An arginine juts from a helix of the transcriptional regulator YhjC, from Gammaproteobacteria, right beside a hydrophobic strip of isoleucine, alanine and leucine. This protein is our target, and the binder is an 81-residue minibinder built from two helices.

Target sequence: MLEKTINNAICALLFRCEQQSVKEMDKIHAMQLFIKVAELESFSRAADFFALPKGSVSRQIQALEHQLGTQLLQRTTRRVKLTPEGMTYYQRAKRCVE

Starting binder: DEMINYVLREVRKPVRDQIKNVRDTIDEFPGQLSPEQILLLIKIALKKLKEKIKISIAIAIVHFEVIKQKREREELLHHHQ

This is the structural model for those sequences.
Amino acid sequence: MLEKTINNAICALLFRCEQQSVKEMDKIHAMQLFIKVAELESFSRAADFFALPKGSVSRQIQALEHQLGTQLLQRTTRRVKLTPEGMTYYQRAKRCVE
Amino acid sequence: DEMINYVLREVRKPVRDQIKNVRDTIDEFPGQLSPEQILLLIKIALKKLKEKIKISIAIAIVHFEVIKQKREREELLHHHQ
């Protein structure tokens, strides 16, 4: 009975920890999406690589840019181009996810 | 100095959340856990927290570099005017 109680409490704790680990994985995933967009110079090709909708890739990168308070990709051209901040993020994020 | 303060502010989030996880778990078993069992839960939570902090630090360092670069570029443009 007491051993069941502690085991149930451990399971409850681990479940809560797992739910929060999903949030941290979302941040790493956004880094990986940005890196792939930058390397392929295409939202469509990056979306195909991850088997994701193109809109999902765009939204996740926009959320990342919002967190940083700056744009990482130029929005004024049809080609994908990095801003100066985007180049810095690319170089640093690659080392982070390597 | 500035980077360290930024990273510590970002690390506060996973710490706060883990404290809440432990408290919420204990509250699910009122009067059912000995002090020894509560310390076991805390030990498990600290192990999980270590990994969350490593990730948070790595991300925070990358984010700080970009935020600093943007700030310096904006200051340069303002000074030029």
């Amino acid at each position: 009975m007491l051993e069941k109680t502690i085991n149930n409490a451990i399971c409850a704790l681990l479940f809560r920890c797992e739910q929060q680990s999903v949030k941290e994985m979302d941040k790493i995933h956004a880094m990986q999406l940005f890196i792939k967009v930058a390397e392929l110079e295409s939202f469509s090709r990056a979306a195909d690589f991850f088997a994701l909708p193109k809109g999902s890739v765009s939204r996740q990168i926009q959320a990342l840019e919002h967190q940083l308070g700056t744009q990482l990709l130029q929005r004024t051209t049809r080609r994908v181009k990095l801003t100066p901040e985007g180049m810095t993020y690319y170089q640093r994020a690659k080392r982070c996810v390597e | 100095d500035e980077m360290i303060n930024y990273v510590l502010r970002e690390v506060r989030k996973p710490v706060r959340d883990q404290i809440k996880n432990v408290r919420d778990t204990i509250d699910e078993f009122p009067g059912q856990l000995s002090p020894e069992q509560i310390l076991l839960l805390i030990k498990i939570a600290l192990k999980k927290l270590k990994e969350k902090i490593k990730i948070s630090i790595a991300i925070a360092i990358v984010h700080f570099e970009v935020i600093k670069q943007k700030r310096e570029r904006e200051e340069l443009l303002h000074h030029h005017q």

All structures and changes in binding described here come from computation, and none has been measured.

That arginine is target Arg16, which forms a salt bridge with binder Glu28 and a hydrogen bond with binder Thr25, both on the first helix. The binder's second helix lays Leu40, Leu41 and Ile44 along the hydrophobic strip, then runs past target Met31 and Tyr89 to target Glu85. Each round makes replacements in the best binder so far, called the parent.

Round 1 is p.Lys52Met, and in the modelled complex this variant binds more favorably than the parent. Lys52, on the binder's second helix, hydrogen bonds to target Gln20. Methionine instead rests against target Cys17 and Gln20, while the backbone of binder Pro14 picks up a hydrogen bond to that glutamine. The gain may come from adding nonpolar contact while the glutamine still has a polar partner. This variant becomes the parent.

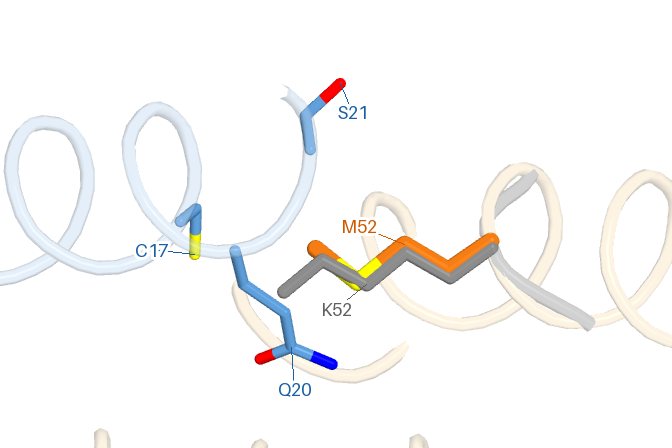
Binder p.Lys52Met, with the old side chain in gray, the new one in orange, and target Cys17, Gln20 and Ser21 in blue. In every panel, a dashed line is a polar contact in that particular model; only those that persist from model to model count as bonds in the text.

In round 2, p.Glu2Asn/p.Asp17Lys/p.Ser56Arg/p.Lys70Ala is predicted to behave as an improved binder. Binder Ser56 only grazes target Glu24, whereas arginine reaches it with a salt bridge and lies against target Lys27, despite their like charges. Binder Ala70 gives up the lysine's hydrogen bond to the backbone of target Gly69 but still touches target Thr70 and Glu85. Binder residue 17 stays against target Gln20, residue 2 has no lasting contact, and Met52 trades target Cys17 for Glu24. The salt bridge is a plausible cause, though it is not tested alone. All four replacements are carried forward.

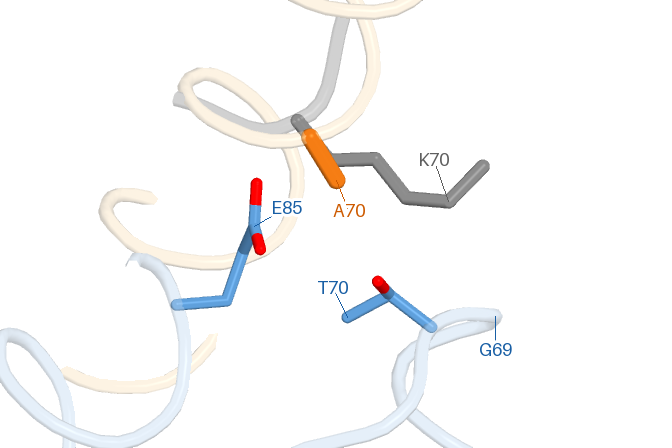
Binder p.Lys70Ala beside target Gly69, Thr70 and Glu85.

Round 3 brings p.Glu65Asp, and predicted affinity stays about the same. The shorter acid keeps the salt bridge to target Arg92 but no longer lies along that side chain. Contacts of binder Arg56 with target Lys27 and binder His63 with target Tyr89 also lapse. The charge pairing seems to matter more than the extra methylene, and the parent keeps Glu65.

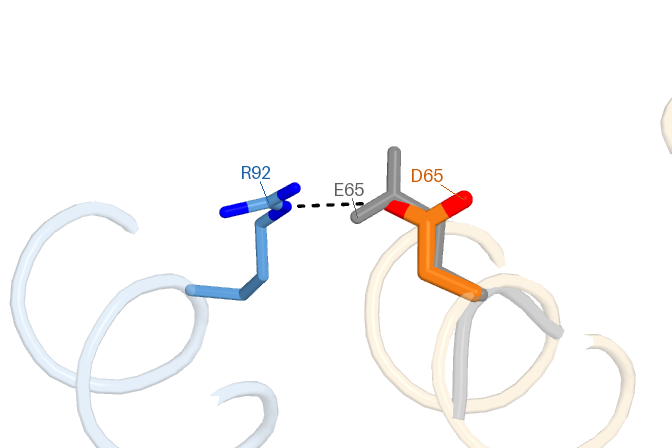
Binder p.Glu65Asp with target Arg92.

In round 4, p.Met52Leu leaves the modelled binder about as sticky toward the target as before. Leucine meets target Gln20, Ser21 and Glu24 just as methionine does, suggesting that either nonpolar side chain can cover this stretch. Met52 stays.

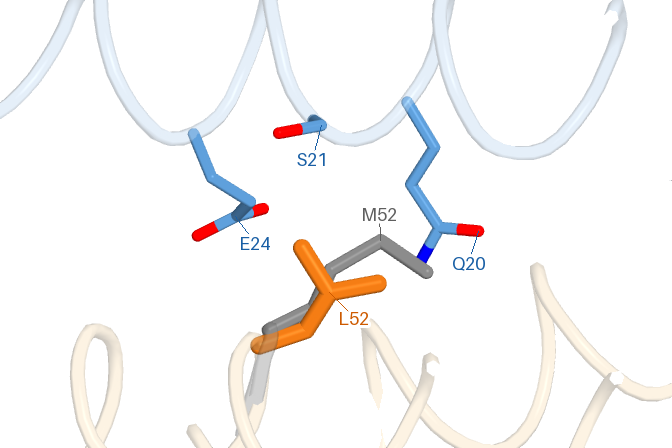
Binder p.Met52Leu with target Gln20, Ser21 and Glu24.

The replacement in round 5, p.Asn21Lys, is expected to make a looser binder than the parent. Asn21, on the binder's first helix, leans on target Arg16 and hydrogen bonds to target Gln20. Lysine spreads across target Arg16, Cys17 and Gln20 without that bond. Binder Pro14 and Lys17 also lose hold of target Gln20, and binder Asp24 leaves target Arg16. A long, positive side chain beside an arginine probably unsettles this polar network. It is not kept.

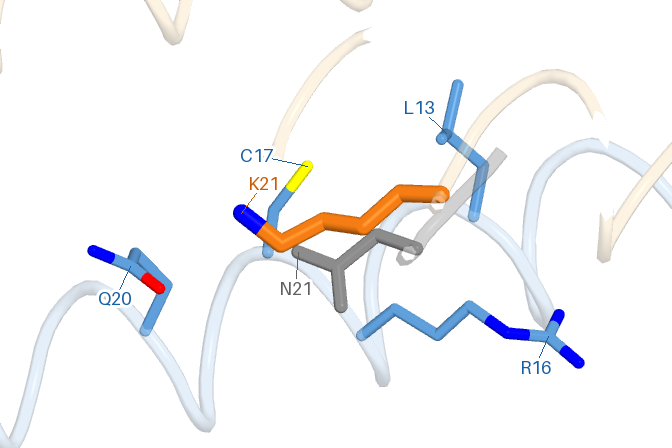
Binder p.Asn21Lys among target Leu13, Arg16, Cys17 and Gln20.

For round 6, let's talk about p.Val22Ile. It makes no clear difference to predicted binding. Valine at this first-helix position only brushes target Leu13, and isoleucine does the same, so the added carbon apparently finds nothing to fill. The parent is unchanged.

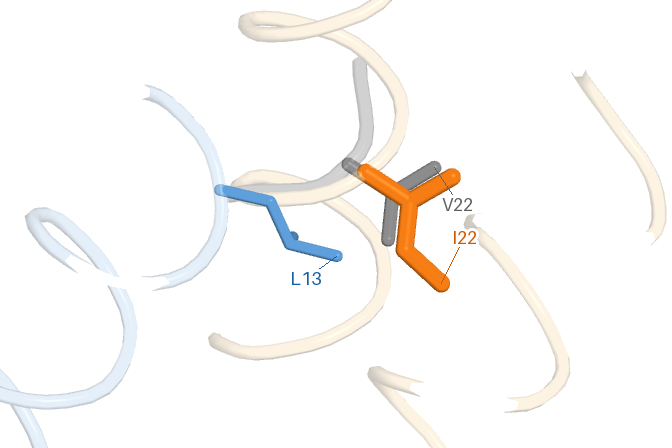
Binder p.Val22Ile near target Leu13.

Round 7 is p.Pro14Val/p.Gln37Glu/p.Ala58Lys/p.Ala70Lys, which in the computed complex binds about as favorably as the parent. Binder residue 14 bonds to target Gln20 through its backbone, so valine preserves the link, and residue 37 remains on target Ile6. Binder Lys58 reaches target Cys96, and Lys70 recovers the hydrogen bond to the backbone of target Gly69 while leaving Glu85. Meanwhile, binder Ala45 and Ile67 lose target Leu13 and Leu68, respectively. Gains and losses may cancel, and nothing is carried forward.

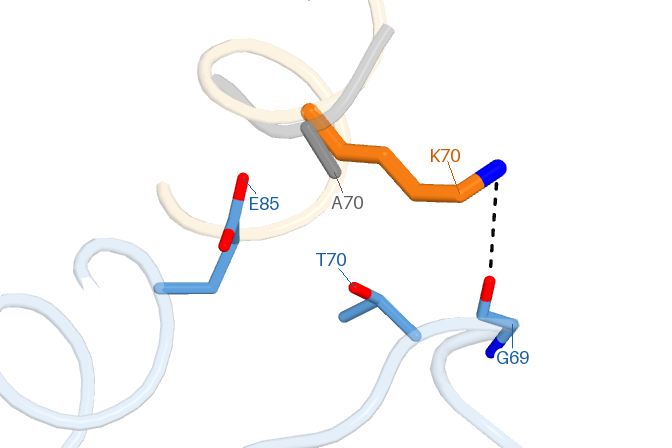
Binder p.Ala70Lys with target Gly69, Thr70 and Glu85.

In round 8, p.Pro14Val/p.Ile59Val behaves in the prediction as an improved binder. Binder Val14 retains the backbone bond to target Gln20, and the smaller Val59 stays on target Lys27 and Met31 but releases Ile28. Binder Val62 gains target Ala93, while binder Ala45 and His63 part from target Leu13 and Tyr89. These contacts do not readily explain the improvement. Removing a proline might ease the first helix, although round 7 includes that change without a net gain, or the smaller residue 59 might let the second helix settle. Both replacements enter the parent.

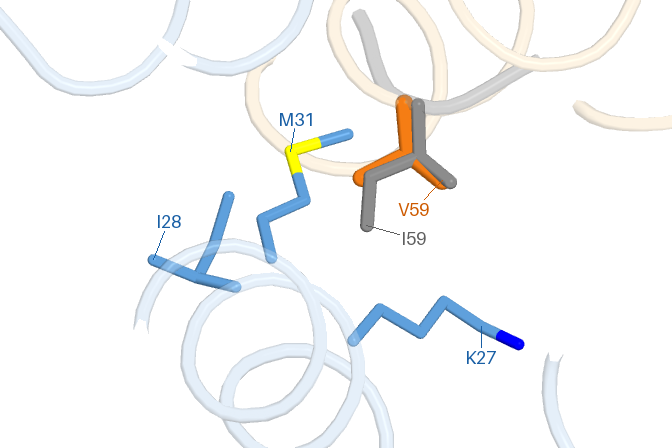
Binder p.Ile59Val facing target Lys27, Ile28 and Met31.

Round 9 tries p.Ser34His/p.Glu65Asp, and predicted affinity holds roughly level. Ser34, in the binder's connecting loop, scarcely reaches target Met1, and histidine finds no stable partner. Binder Asp65 again keeps the salt bridge to target Arg92 without the glutamate's packing, which agrees with round 3. Neither replacement is adopted.

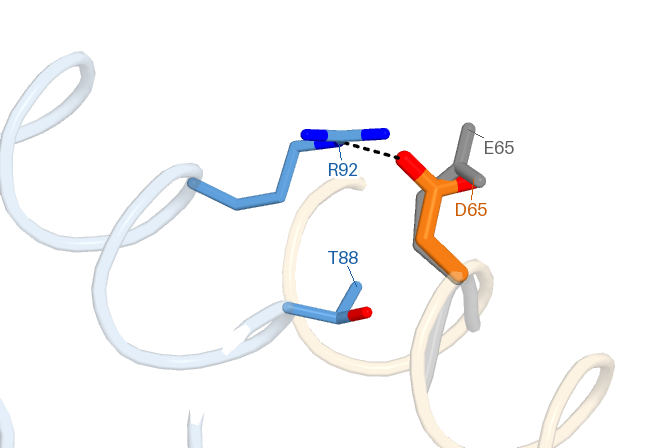
Binder p.Glu65Asp with target Thr88 and Arg92.

In round 10, p.Arg56His/p.Val59Lys/p.Val66Met/p.Arg73His renders the modelled binder far less sticky toward the target. The variant cannot be placed reliably, so we can reason only from the parent. There, binder Arg56 and Arg73 form salt bridges with target Glu24 and Glu85, which the shorter, mostly neutral histidine would struggle to maintain. Binder Lys59 would put a positive charge by target Lys27 and Met31, and Met66 would need room where valine nestles against target Leu68 and Tyr89. Any of these could contribute, and the set is dropped.

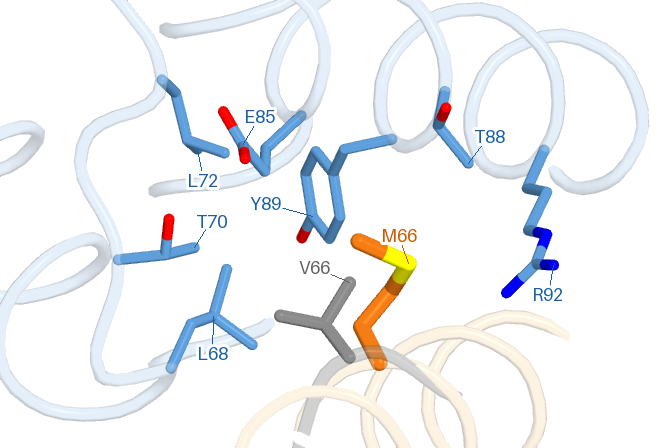
Binder p.Val66Met with target residues including Leu68, Glu85, Thr88 and Tyr89.

Round 11 takes p.Ala70Lys alone, and it is expected to make the binder neither tighter nor looser. Lysine hydrogen bonds to the backbone of target Gly69 and keeps target Thr70, but loses the alanine's contact with target Glu85. An added hydrogen bond need not pay, perhaps because water serves a flexible lysine just as well. Ala70 remains.

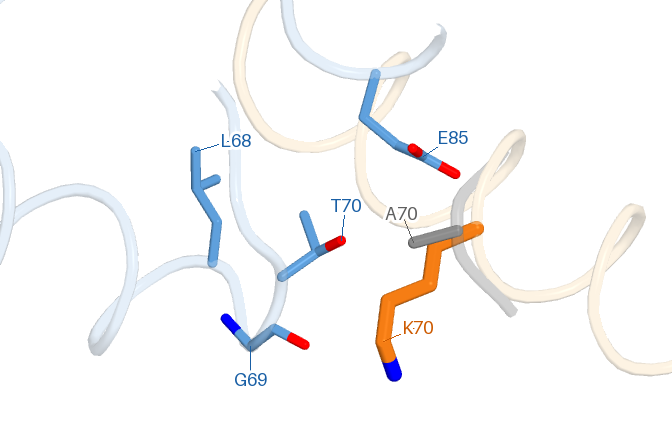
Binder p.Ala70Lys beside target Leu68, Gly69, Thr70 and Glu85.

For round 12, consider p.Gln18Thr/p.Ala58Met/p.His63Met/p.Gln69Tyr. It leaves predicted binding essentially unchanged. Binder Thr18 gains a hydrogen bond to target Gln20, and Met58 reaches target Cys96. Binder Met63 adds target Leu64 and Gln67 to the histidine's contact with Leu68. Binder Tyr69 covers target Pro84, Glu85 and Thr88 but forfeits the glutamine's hydrogen bond to that threonine, and binder Val66 slips off target Glu85. Touching more of the target brings no evident reward here, so the parent stands.

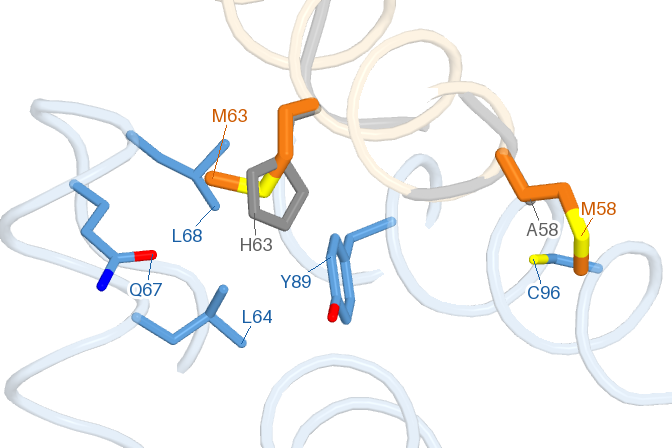
Binder p.His63Met/p.Ala58Met with target Leu64, Gln67, Leu68, Tyr89 and Cys96.

Round 13 is p.Asp1Gln/p.Gln32Leu/p.Gln37Asn/p.Met52Leu, and in the modelled complex it binds about as well as the parent. Binder residue 1 has no lasting contact either way, and Leu32 in the loop merely skims target Leu2 and Thr5. Binder Asn37 keeps target Ile6 but loses Met1, while binder Leu52 keeps target Gln20 and Ser21 but loses Glu24. These shifts appear to cost little, and none is retained.

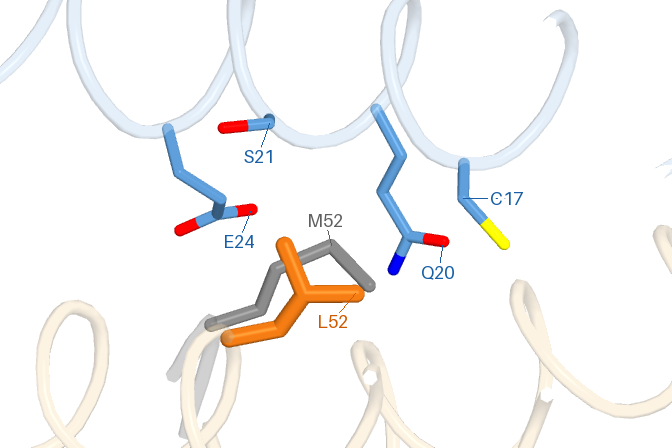
Binder p.Met52Leu with target Cys17, Gln20, Ser21 and Glu24.

In round 14, p.Glu28Gln/p.Leu33His/p.Val66Asn/p.Gln69Leu is predicted to behave as a compromised binder. Binder Gln28 reduces the salt bridge with target Arg16 to a hydrogen bond, and His33 loses the leucine's faint contact with the target. Binder Asn66 bonds to the backbone of target Glu85 but sets a polar amide against target Leu68 and Tyr89. Binder Leu69 touches target Thr88 yet cannot hydrogen bond to it. Several pairings thus look less well matched, though we cannot apportion the blame. The parent stays.

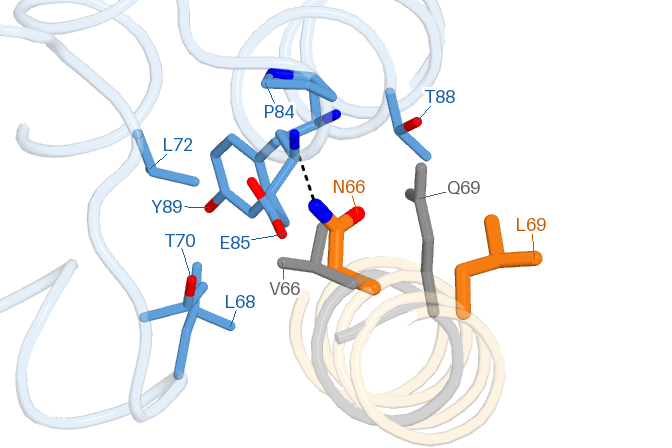
Binder p.Val66Asn/p.Gln69Leu with target residues including Leu68, Glu85, Thr88 and Tyr89.

The replacement in round 15, p.Leu41Phe, is expected to loosen binding relative to the parent. Binder Leu41 sits amid target Ile6, Ala9, Ile10 and Leu13. Phenylalanine touches the same residues, but neighboring binder Leu40 loses target Ile6. The rigid ring is probably too bulky to let the helices lie snugly together, so shape seems to count alongside hydrophobicity. Leu41 is kept.

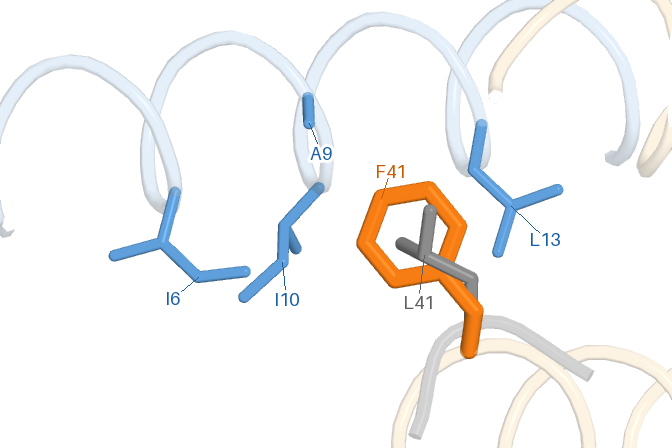
Binder p.Leu41Phe with target Ile6, Ala9, Ile10 and Leu13.

For round 16, let's look at p.Asn21Arg/p.His63Trp. It hurts predicted binding. Binder Arg21 hydrogen bonds to target Gln20 and the backbone of target Arg16, and Trp63 extends over target Leu64, Gln67 and Leu68. However, binder Val14 and Lys17 lose target Gln20, and binder Met52 shifts from target Ser21 to Cys17. The echo of round 5 suggests that a long cation at position 21 displaces its neighbors, though the tryptophan may share responsibility. Neither is carried forward.

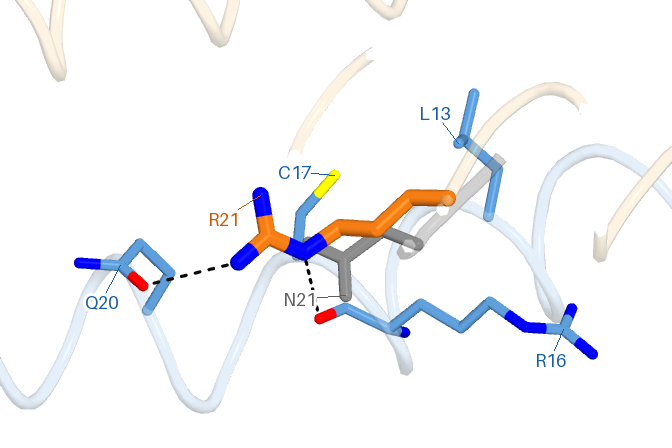
Binder p.Asn21Arg among target Leu13, Arg16, Cys17 and Gln20.

Round 17 brings p.Leu41Val/p.Arg56Leu/p.Val66Leu/p.Ile67Val, and predicted affinity falls steeply. No trustworthy arrangement of the complex emerges, so the new contacts are unknown. Judging from the parent, binder Val41 may underfill the hydrophobic strip, and Leu56 cannot form a salt bridge with target Glu24. Binder Leu66 and Val67 would also reshape the surface that meets target Leu68. The individual effects cannot be separated, and the variant is set aside.

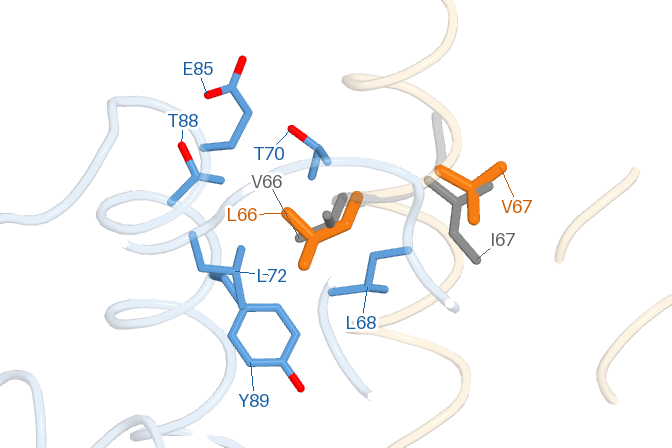
Binder p.Val66Leu/p.Ile67Val with target residues including Leu68, Thr70, Leu72 and Tyr89.

The best design overall is the one from round 8, predicted to bind far better than the start. It carries p.Glu2Asn/p.Pro14Val/p.Asp17Lys/p.Lys52Met/p.Ser56Arg/p.Ile59Val/p.Lys70Ala.

Final binder: DNMINYVLREVRKVVRKQIKNVRDTIDEFPGQLSPEQILLLIKIALKKLKEMIKIRIAVAIVHFEVIKQAREREELLHHHQ

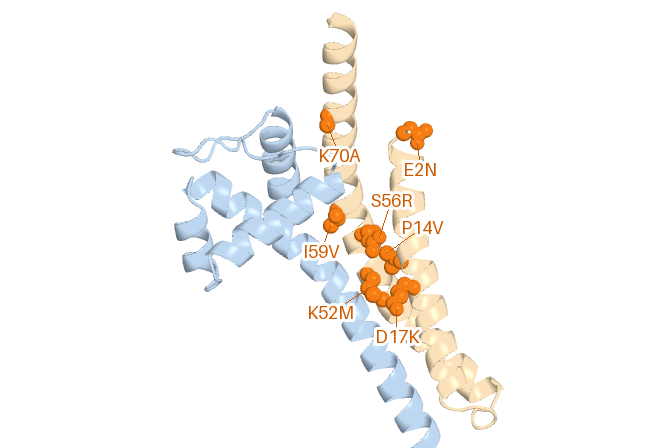
The whole final complex, with the target in pale blue, the binder in pale orange and the side chains that differ from the start as orange spheres.

For this target, the predictions favor moderately sized nonpolar side chains along the binder's second helix. Binder Leu41, flanked by Leu40 and Ile44, covers the strip from target Ile6 to Leu13. Methionine or leucine suits binder position 52, and valines at 59, 62 and 66 fit the surface formed by target Met31, Leu68 and Tyr89.

Around this core, the favored design matches charges: binder Glu28 with target Arg16, binder Arg56 with target Glu24, either acid at binder position 65 with target Arg92, and binder Arg73 with target Glu85. Binder Asn21 and Gln69 supply hydrogen bonds to target Gln20 and Thr88. Binder position 70 accepts alanine or lysine, and position 22 valine or isoleucine.

The predictions argue most directly against phenylalanine at binder position 41, a long positive side chain at 21, and lysine at 52. They also disfavor giving up salt bridges while altering binder Val66, although those changes appear only in combination.